Designing a nanobody against Legionella FlgN

The starting design is a 116-residue nanobody, modelled against a largely helical surface of the flagellar protein FlgN from Legionella. Every structure and binding outcome here is computed, and none is measured.

Target sequence: MAKNNTWYGLNLLPIYVEIVESQLEAAHAQLEKLQAAESQIEGIDPRTLMRLNKLYSSQKMDNWVFFDQCKQWRNSNPNTEQLRLIAYVEKNAAQLDLISRQILVLIESLQQKRRQEMADTGFDWLLKTFSGKSR

Starting nanobody: EVQLVESGGGLVQAGGSLRLFCAASGFTVEGNNIAWLRQAPGKRREWVALISVKGNIFYADSVKDRFTISRDNAKNTVSLQMNSLKPEDTAIYFCARLRGGRFDLWGQGTQVTVSS

This is the structural model for those sequences.
């Protein structure tokens, strides 16, 4: 796809303020849910983990766009208040990158624990099956 | 596969009304930032309206008080009610998803023509 319409004017700055705030808020909430799920691995839906991994991998890969858009805005003759909001977007985008990486690390850990639990359960089932045959 | 599909465009007289629809498939409009943009012949694409993840609504100054964006989570659609249409509203209208600081998914567009 061509990137010929990537840079938007200062009139979109207020929207980007809300977007980065809402994405960061959602990421914080998601991290809390995943941390709580660490104590109940049996209740973790593998399809949900796959979906979240795709979502946050995409967010991490695209987070540079916030910084690049802010760079273009800084070159567009912003006033003092617009400069303050640009800095706010940059700060929140940096936090979003950090927490997106934390979420991805945690998802990987949960997927590993889930695979190990299933392997252990399969082994126990095999032992019971062979043990039952001695009757 | 993810996609957005616009519908409802057409020819309308100045002062008239038109309602556009944007149907999402492969993802839900709930939990996503969805916008309407438009491009008139020979002009740059411009943003028109957006409904955010939180349900907050934003409009370009040129359409404020005439256009209304809304979301129907049950039908998985976003719509744009356009009232008091003017010839300068003539454009191809696109719906798009804003994610990661950019519009990462676009529909094919629907033509709106406002005759004087």
């Amino acid at each position: 796809m061509a990137k010929n319409n990537t840079w938007y004017g200062l009139n979109l700055l207020p929207i980007y303020v809300e977007i980065v705030e809402s994405q960061l808020e959602a990421a914080h909430a998601q991290l809390e849910k995943l941390q709580a799920a660490e104590s109940q691995i049996e209740g973790i839906d593998p399809r949900t983990l796959m979906r979240l991994n795709k979502l946050y991998s995409s967010q991490k890969m695209d987070n540079w766009v916030f910084f690049d858009q802010c760079k273009q805005w800084r070159n567009s003759n912003p006033n003092t208040e617009q400069l303050r909001l640009i800095a706010y977007v940059e700060k929140n985008a940096a936090q979003l990158d950090l927490i997106s990486r934390q979420i991805l690390v945690l998802i990987e850990s949960l997927q590993q624990k889930r695979r190990q639990e299933m392997a252990d359960t399969g082994f126990d089932w095999l032992l019971k099956t062979f043990s039952g045959k001695s009757r | 596969e993810v996609q957005l599909v616009e519908s409802g465009g057409g020819l309308v007289q100045a002062g008239g009304s038109l309602r556009l629809f944007c149907a999402a498939s492969g993802f839900t409009v709930e939990g996503n930032n969805i916008a309407w943009l438009r491009q008139a012949p020979g002009k740059r694409r411009e943003w028109v309206a957006l409904i955010s993840v939180k349900g907050n609504i934003f409009y370009a100054d040129s359409v404020k008080d005439r256009f209304t964006i809304s979301r129907d989570n049950a039908k998985n659609t976003v719509s744009l009610q356009m009232n008091s249409l003017k010839p300068e509203d003539t454009a191809i209208y696109f719906c798009a998803r804003l994610r990661g600081g950019r519009f990462d998914l676009w529909g094919q567009g629907t033509q709106v023509t406002v005759s004087s």

Residues are numbered sequentially along each chain, without an antibody scheme. The nanobody's framework residue W47 rests on target L12 and I15. In its CDR2 loop, L50 and F58 cover target I15, S52 and N56 hydrogen-bond to target E18, and K54 forms a salt bridge with target E25. In CDR3, L98 meets target I19, the G101 backbone hydrogen-bonds to target Y16, R102 pairs with target D62, and F103 lies against target Y8. Each variant is made from the best design so far, the incumbent, and compared with it. All replacements are in the nanobody.

Do L98→S, G101→Q and R102→G together improve or worsen predicted binding?

Prediction: They worsen it greatly. In the incumbent, these CDR3 positions engage target I19, Y16, D62 and V65, whereas the variant cannot be placed reliably. Losing a hydrophobic side chain, glycine's flexibility or a positive charge could each matter, and their effects cannot be separated.

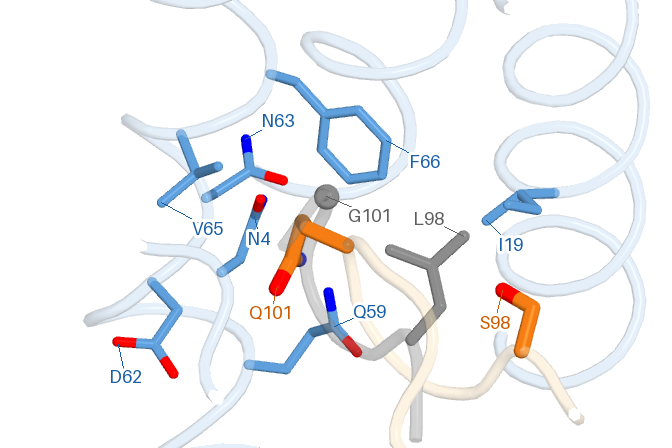
G101→Q and L98→S, with old side chains in gray, new ones in orange, and target residues including I19, D62 and V65 in blue. Only one of the repeated predictions is pictured each time, with dashes for its possible hydrogen bonds; a bond that most other predictions lack is treated as absent in the text.

Does R102→I alone do anything to modelled binding?

Prediction: Yes, it weakens it. The CDR3 arginine forms a salt bridge with target D62 and leans on V65. With isoleucine, no dependable pose emerges. A branched, nonpolar side chain may be a poor neighbour for the acidic D62.

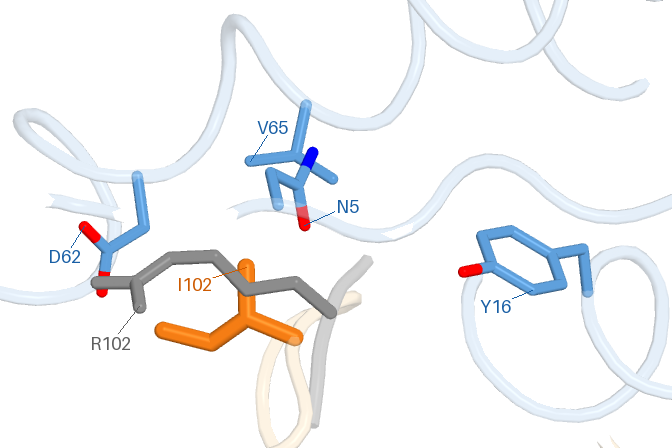
R102→I with target N5, Y16, D62 and V65.

Is K54→G expected to strengthen binding?

Prediction: No, it probably weakens it a great deal. Glycine removes the CDR2 side chain that pairs with target E25, and the nanobody's placement becomes uncertain. The missing charge may contribute, as may extra flexibility in the loop that holds target E18.

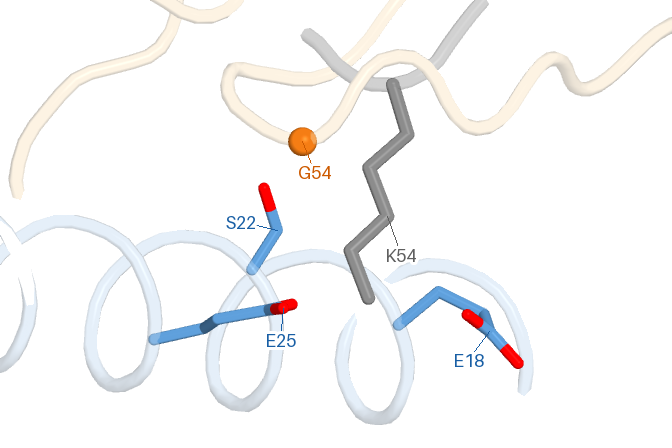
K54→G with target E18, S22 and E25.

Does L98→M compromise computed binding relative to the incumbent?

Prediction: No, it is an improvement. Leucine at this CDR3 position contacts target I19, while methionine keeps that contact and also reaches Y16. Its longer, unbranched side chain seems to fit this hydrophobic patch better. L98→M is carried forward.

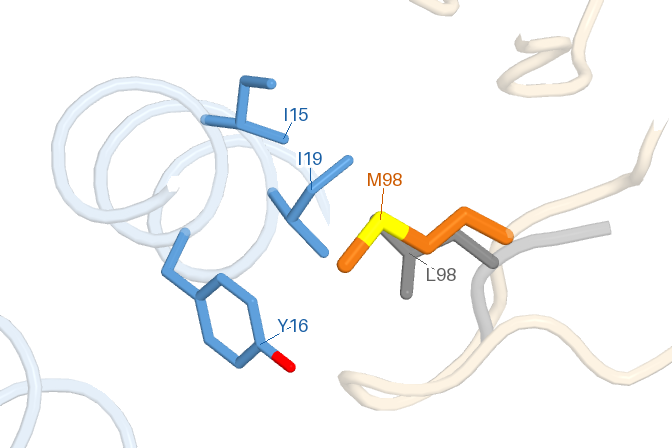
L98→M with target I15, Y16 and I19.

Does F58→Y push predicted affinity up or down?

Prediction: Neither direction, it seems. The CDR2 phenylalanine lies against target P14, I15 and E18. Tyrosine stays on P14 and I15 and hydrogen-bonds to E18, a bond that may only repay the cost of taking polar groups out of water. The incumbent keeps F58.

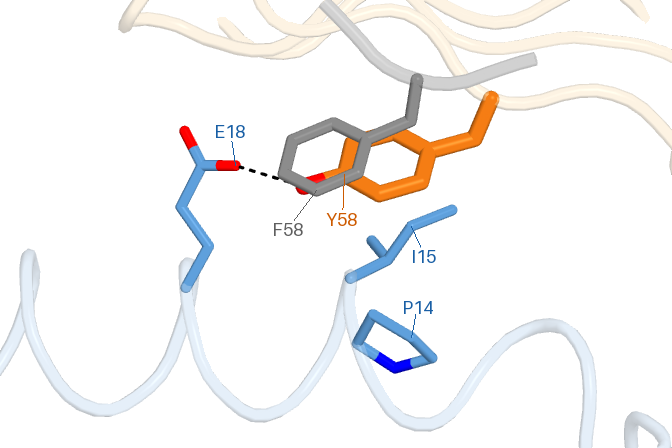
F58→Y with target P14, I15 and E18.

Does combining N33→V, N56→M and F58→P tend to improve or spoil modelled binding?

Prediction: It tends to improve it. In CDR1, valine keeps asparagine's contact with target I19. In CDR2, methionine gives up a hydrogen bond to target E18 but spreads across P14, I15 and E18. Proline sits on target L12 and I15, where phenylalanine covered P14, I15 and E18. Elsewhere, the nanobody's V53 backbone gains a hydrogen bond to target E18, and its M98 reaches target Y8.

A closer nonpolar fit along the helix is a plausible reason, though no single replacement can take the credit. All three enter the incumbent.

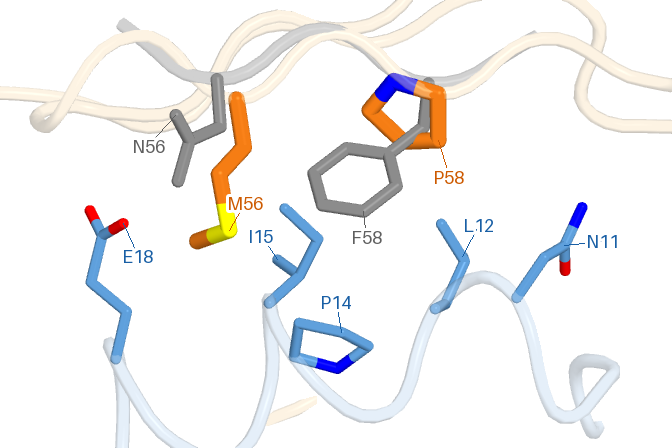
F58→P and N56→M, with the old nanobody laid onto the new pose, beside target L12, P14, I15 and E18.

Can you tell whether K54→P improves or worsens predicted binding?

Prediction: It worsens it sharply. In the incumbent, this CDR2 lysine lies against target E18, hydrogen-bonds to it through the backbone and pairs with target E21. Proline instead meets target A26 in a shifted pose. Nanobody S52 and V53 also lose their bonds to E18, although new contacts appear, including a backbone bond from nanobody R45 to target N11. Proline has no backbone NH to donate, which probably disrupts the loop's hold on E18.

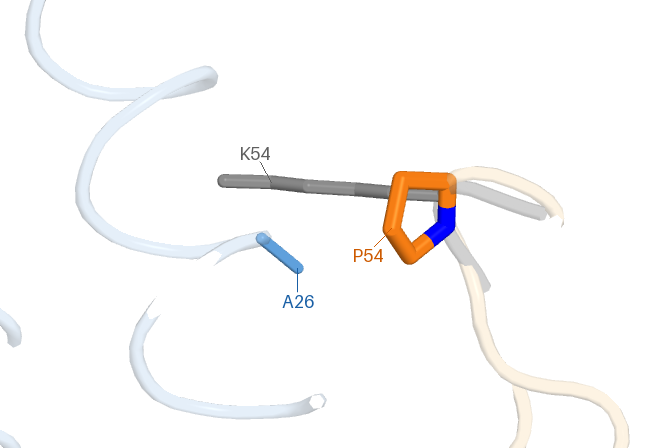
K54→P, with the old nanobody laid onto the new pose, beside target A26.

Does M98→R change computed binding at all?

Prediction: Yes, it weakens it severely. The CDR3 methionine nestles against target Y8, Y16 and I19, while the arginine variant has no trustworthy pose. The likely difficulty is burying a charge among aromatic and aliphatic side chains.

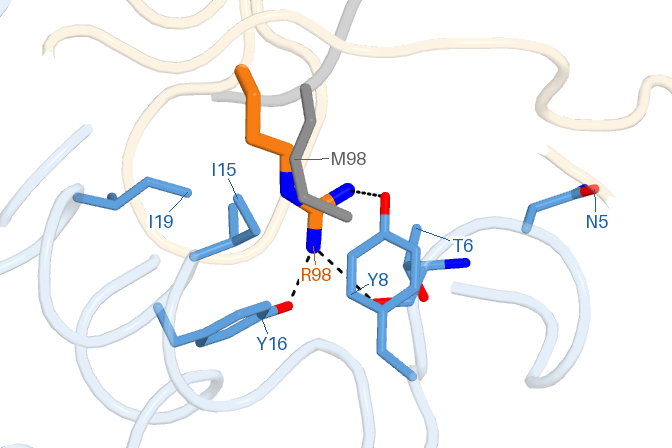
M98→R with target residues including Y8, Y16 and I19.

Is P58→H likely to strengthen modelled binding?

Prediction: No, it probably weakens it. Proline in CDR2 touches target L12 and I15, and histidine retains only I15. Nearby, the nanobody's M56 loses its contacts with target P14, I15 and E18. The larger, more polar ring may change how this stretch meets the helix.

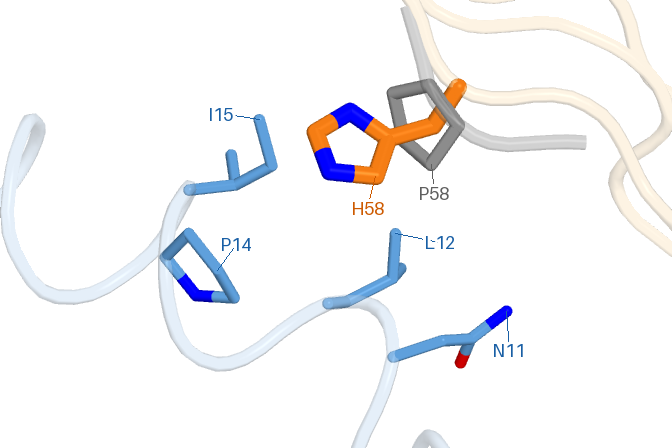
P58→H with target N11, L12, P14 and I15.

Does R102→S compromise predicted binding relative to the incumbent?

Prediction: No, it roughly matches it. The CDR3 salt bridge to target D62 disappears, and serine only grazes target V65. Also lost are the bridge from nanobody K54 to target E21 and the backbone bond from nanobody G100 to target Q23. These polar contacts appear dispensable here, so isoleucine's earlier setback may reflect its shape, its nonpolar character or the different incumbent. R102 stays.

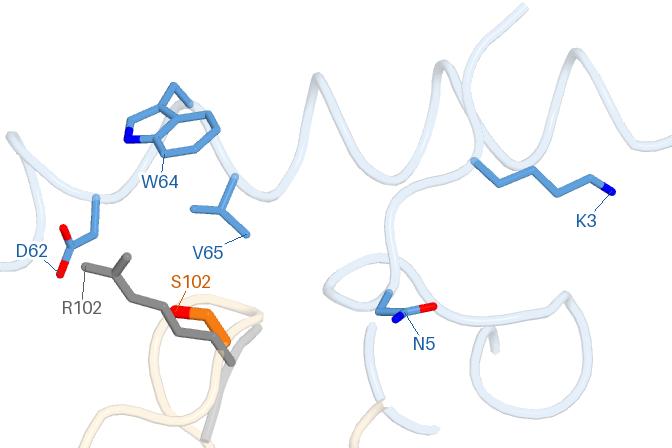
R102→S with target residues including D62, W64 and V65.

Would you expect G101→P to move affinity up or down?

Prediction: Up. Proline preserves glycine's backbone hydrogen bond to target Y16 and adds a ring that fits against target Y16, D62, V65 and F66. Nanobody R102 also settles against D62. The variant comes out ahead even though nanobody K54, M98 and G100 lose their links to target E21, Y8 and Q23, respectively. Proline probably fills unused space and may stiffen CDR3. G101→P is carried forward.

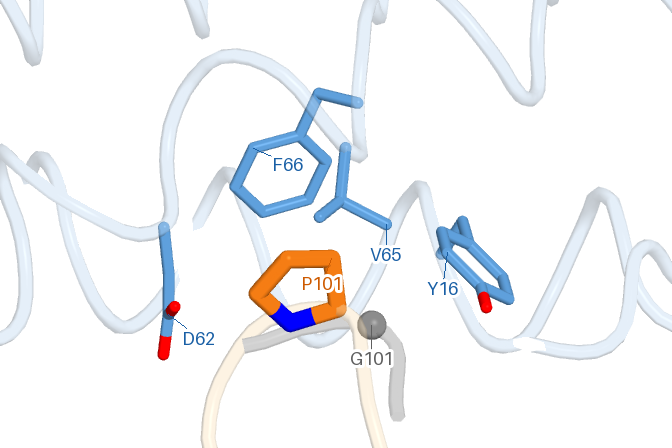
G101→P with target Y16, D62, V65 and F66.

Does S52→T tend to improve or spoil computed binding?

Prediction: It seems to do neither. Threonine keeps serine's hydrogen bond from CDR2 to target E18 and adds packing against I15 and E18, while nanobody L50 moves from target I15 to L12. The shared hydroxyl may be what counts. The incumbent retains S52.

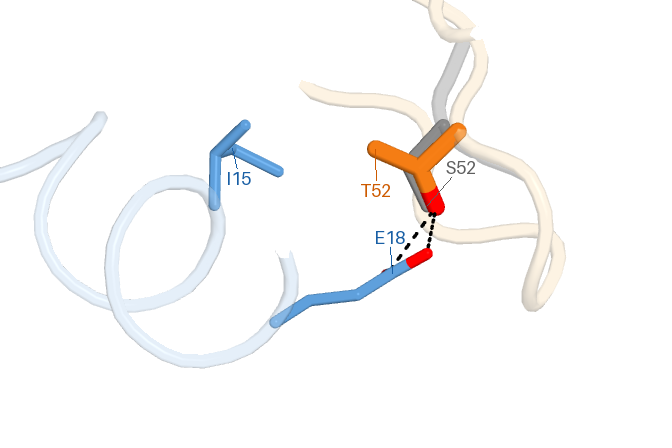
S52→T with target I15 and E18.

Taken together, do S52→V, R99→L and G100→P improve or worsen predicted binding?

Prediction: They worsen it by a wide margin. In the incumbent, S52 hydrogen-bonds to target E18, while in CDR3, R99 has no consistent partner and G100 only brushes target I19, Q23 and F66. The variant yields no reliable pose. Removing the hydroxyl or constraining the loop could be responsible, but neither is isolated, and leucine may contribute too.

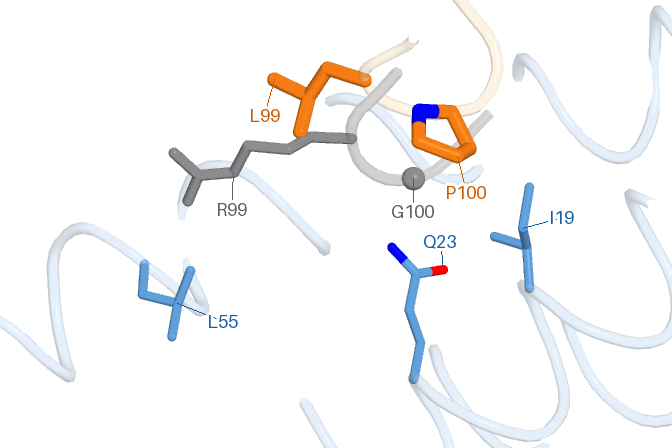
G100→P and R99→L with target I19, Q23 and L55.

Does the combination of S52→T, P101→G and R102→S do anything to modelled binding?

Prediction: Yes, it weakens it greatly. Threonine again keeps the bond to target E18 and touches I15. Glycine retains the backbone bond to target Y16 but gives up proline's packing on Y16, D62, V65 and F66. Serine trades arginine's hold on target D62 for contact with V65, and nanobody W47 leaves target N11.

Both S52→T and R102→S look neutral when tried alone, which casts suspicion on the loss of proline, although the replacements may compound one another.

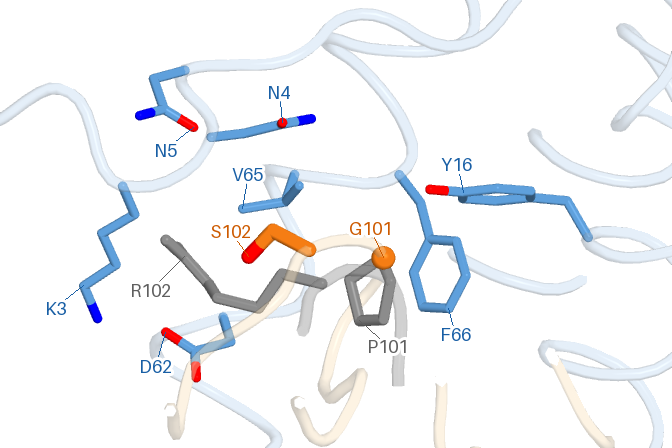
P101→G and R102→S with target residues including Y16, D62, V65 and F66.

Is M98→Y expected to strengthen binding?

Prediction: No, it probably makes it much weaker. Like methionine, tyrosine contacts target Y16 and I19, and it adds a hydrogen bond to Y16. Nanobody G100 regains its backbone bond to target Q23, but P101 loses both its backbone bond to Y16 and its packing there. The bulky ring seems to push CDR3 out of a more favorable arrangement.

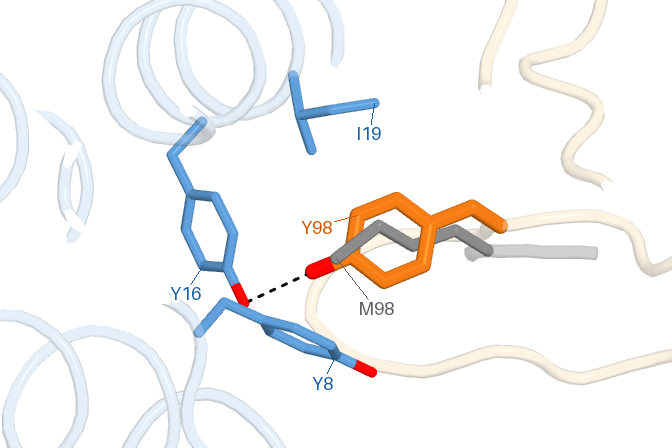
M98→Y with target Y8, Y16 and I19.

The best design overall carries N33→V, N56→M, F58→P, L98→M and G101→P. It is predicted to bind far better than the starting design, and its interface is modelled with confidence.

Final nanobody: EVQLVESGGGLVQAGGSLRLFCAASGFTVEGNVIAWLRQAPGKRREWVALISVKGMIPYADSVKDRFTISRDNAKNTVSLQMNSLKPEDTAIYFCARMRGPRFDLWGQGTQVTVSS

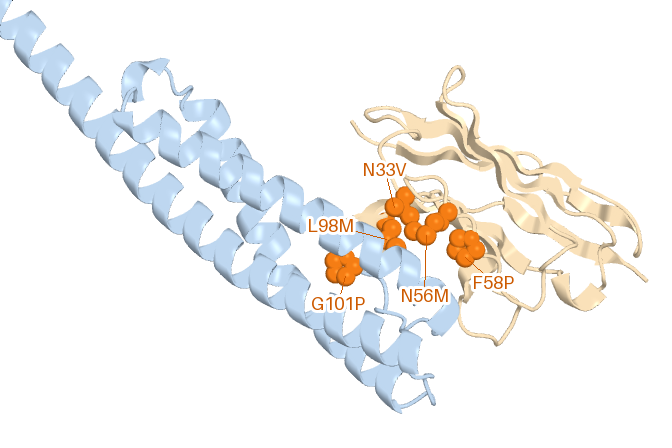
The whole final complex, with the target in pale blue, the nanobody in pale orange and side chains that differ from the start as orange spheres.

For this target, the predictions favor close nonpolar packing around preserved hydrogen bonds. In CDR2, they favor a small hydroxyl side chain at 52 and a backbone at 53 and 54 that can bond to target E18. Beside these, M56 and P58 cover the target's L12, P14 and I15 patch, though their gain comes jointly with V33 on target I19. Nanobody W47, L50 and F103 add further packing but go untested.

In CDR3, the predictions favor a flexible hydrophobic side chain at 98, against target Y16 and I19, and proline at 101, against target Y16, D62, V65 and F66. Salt bridges to target E21 and D62 look less important, and position 102 accepts serine in at least one setting. The choices to avoid are glycine or proline at 54, histidine at 58, arginine or tyrosine at 98, and isoleucine at 102. An added hydrogen bond is no assurance of better predicted binding, especially when it costs a neighbouring residue its fit.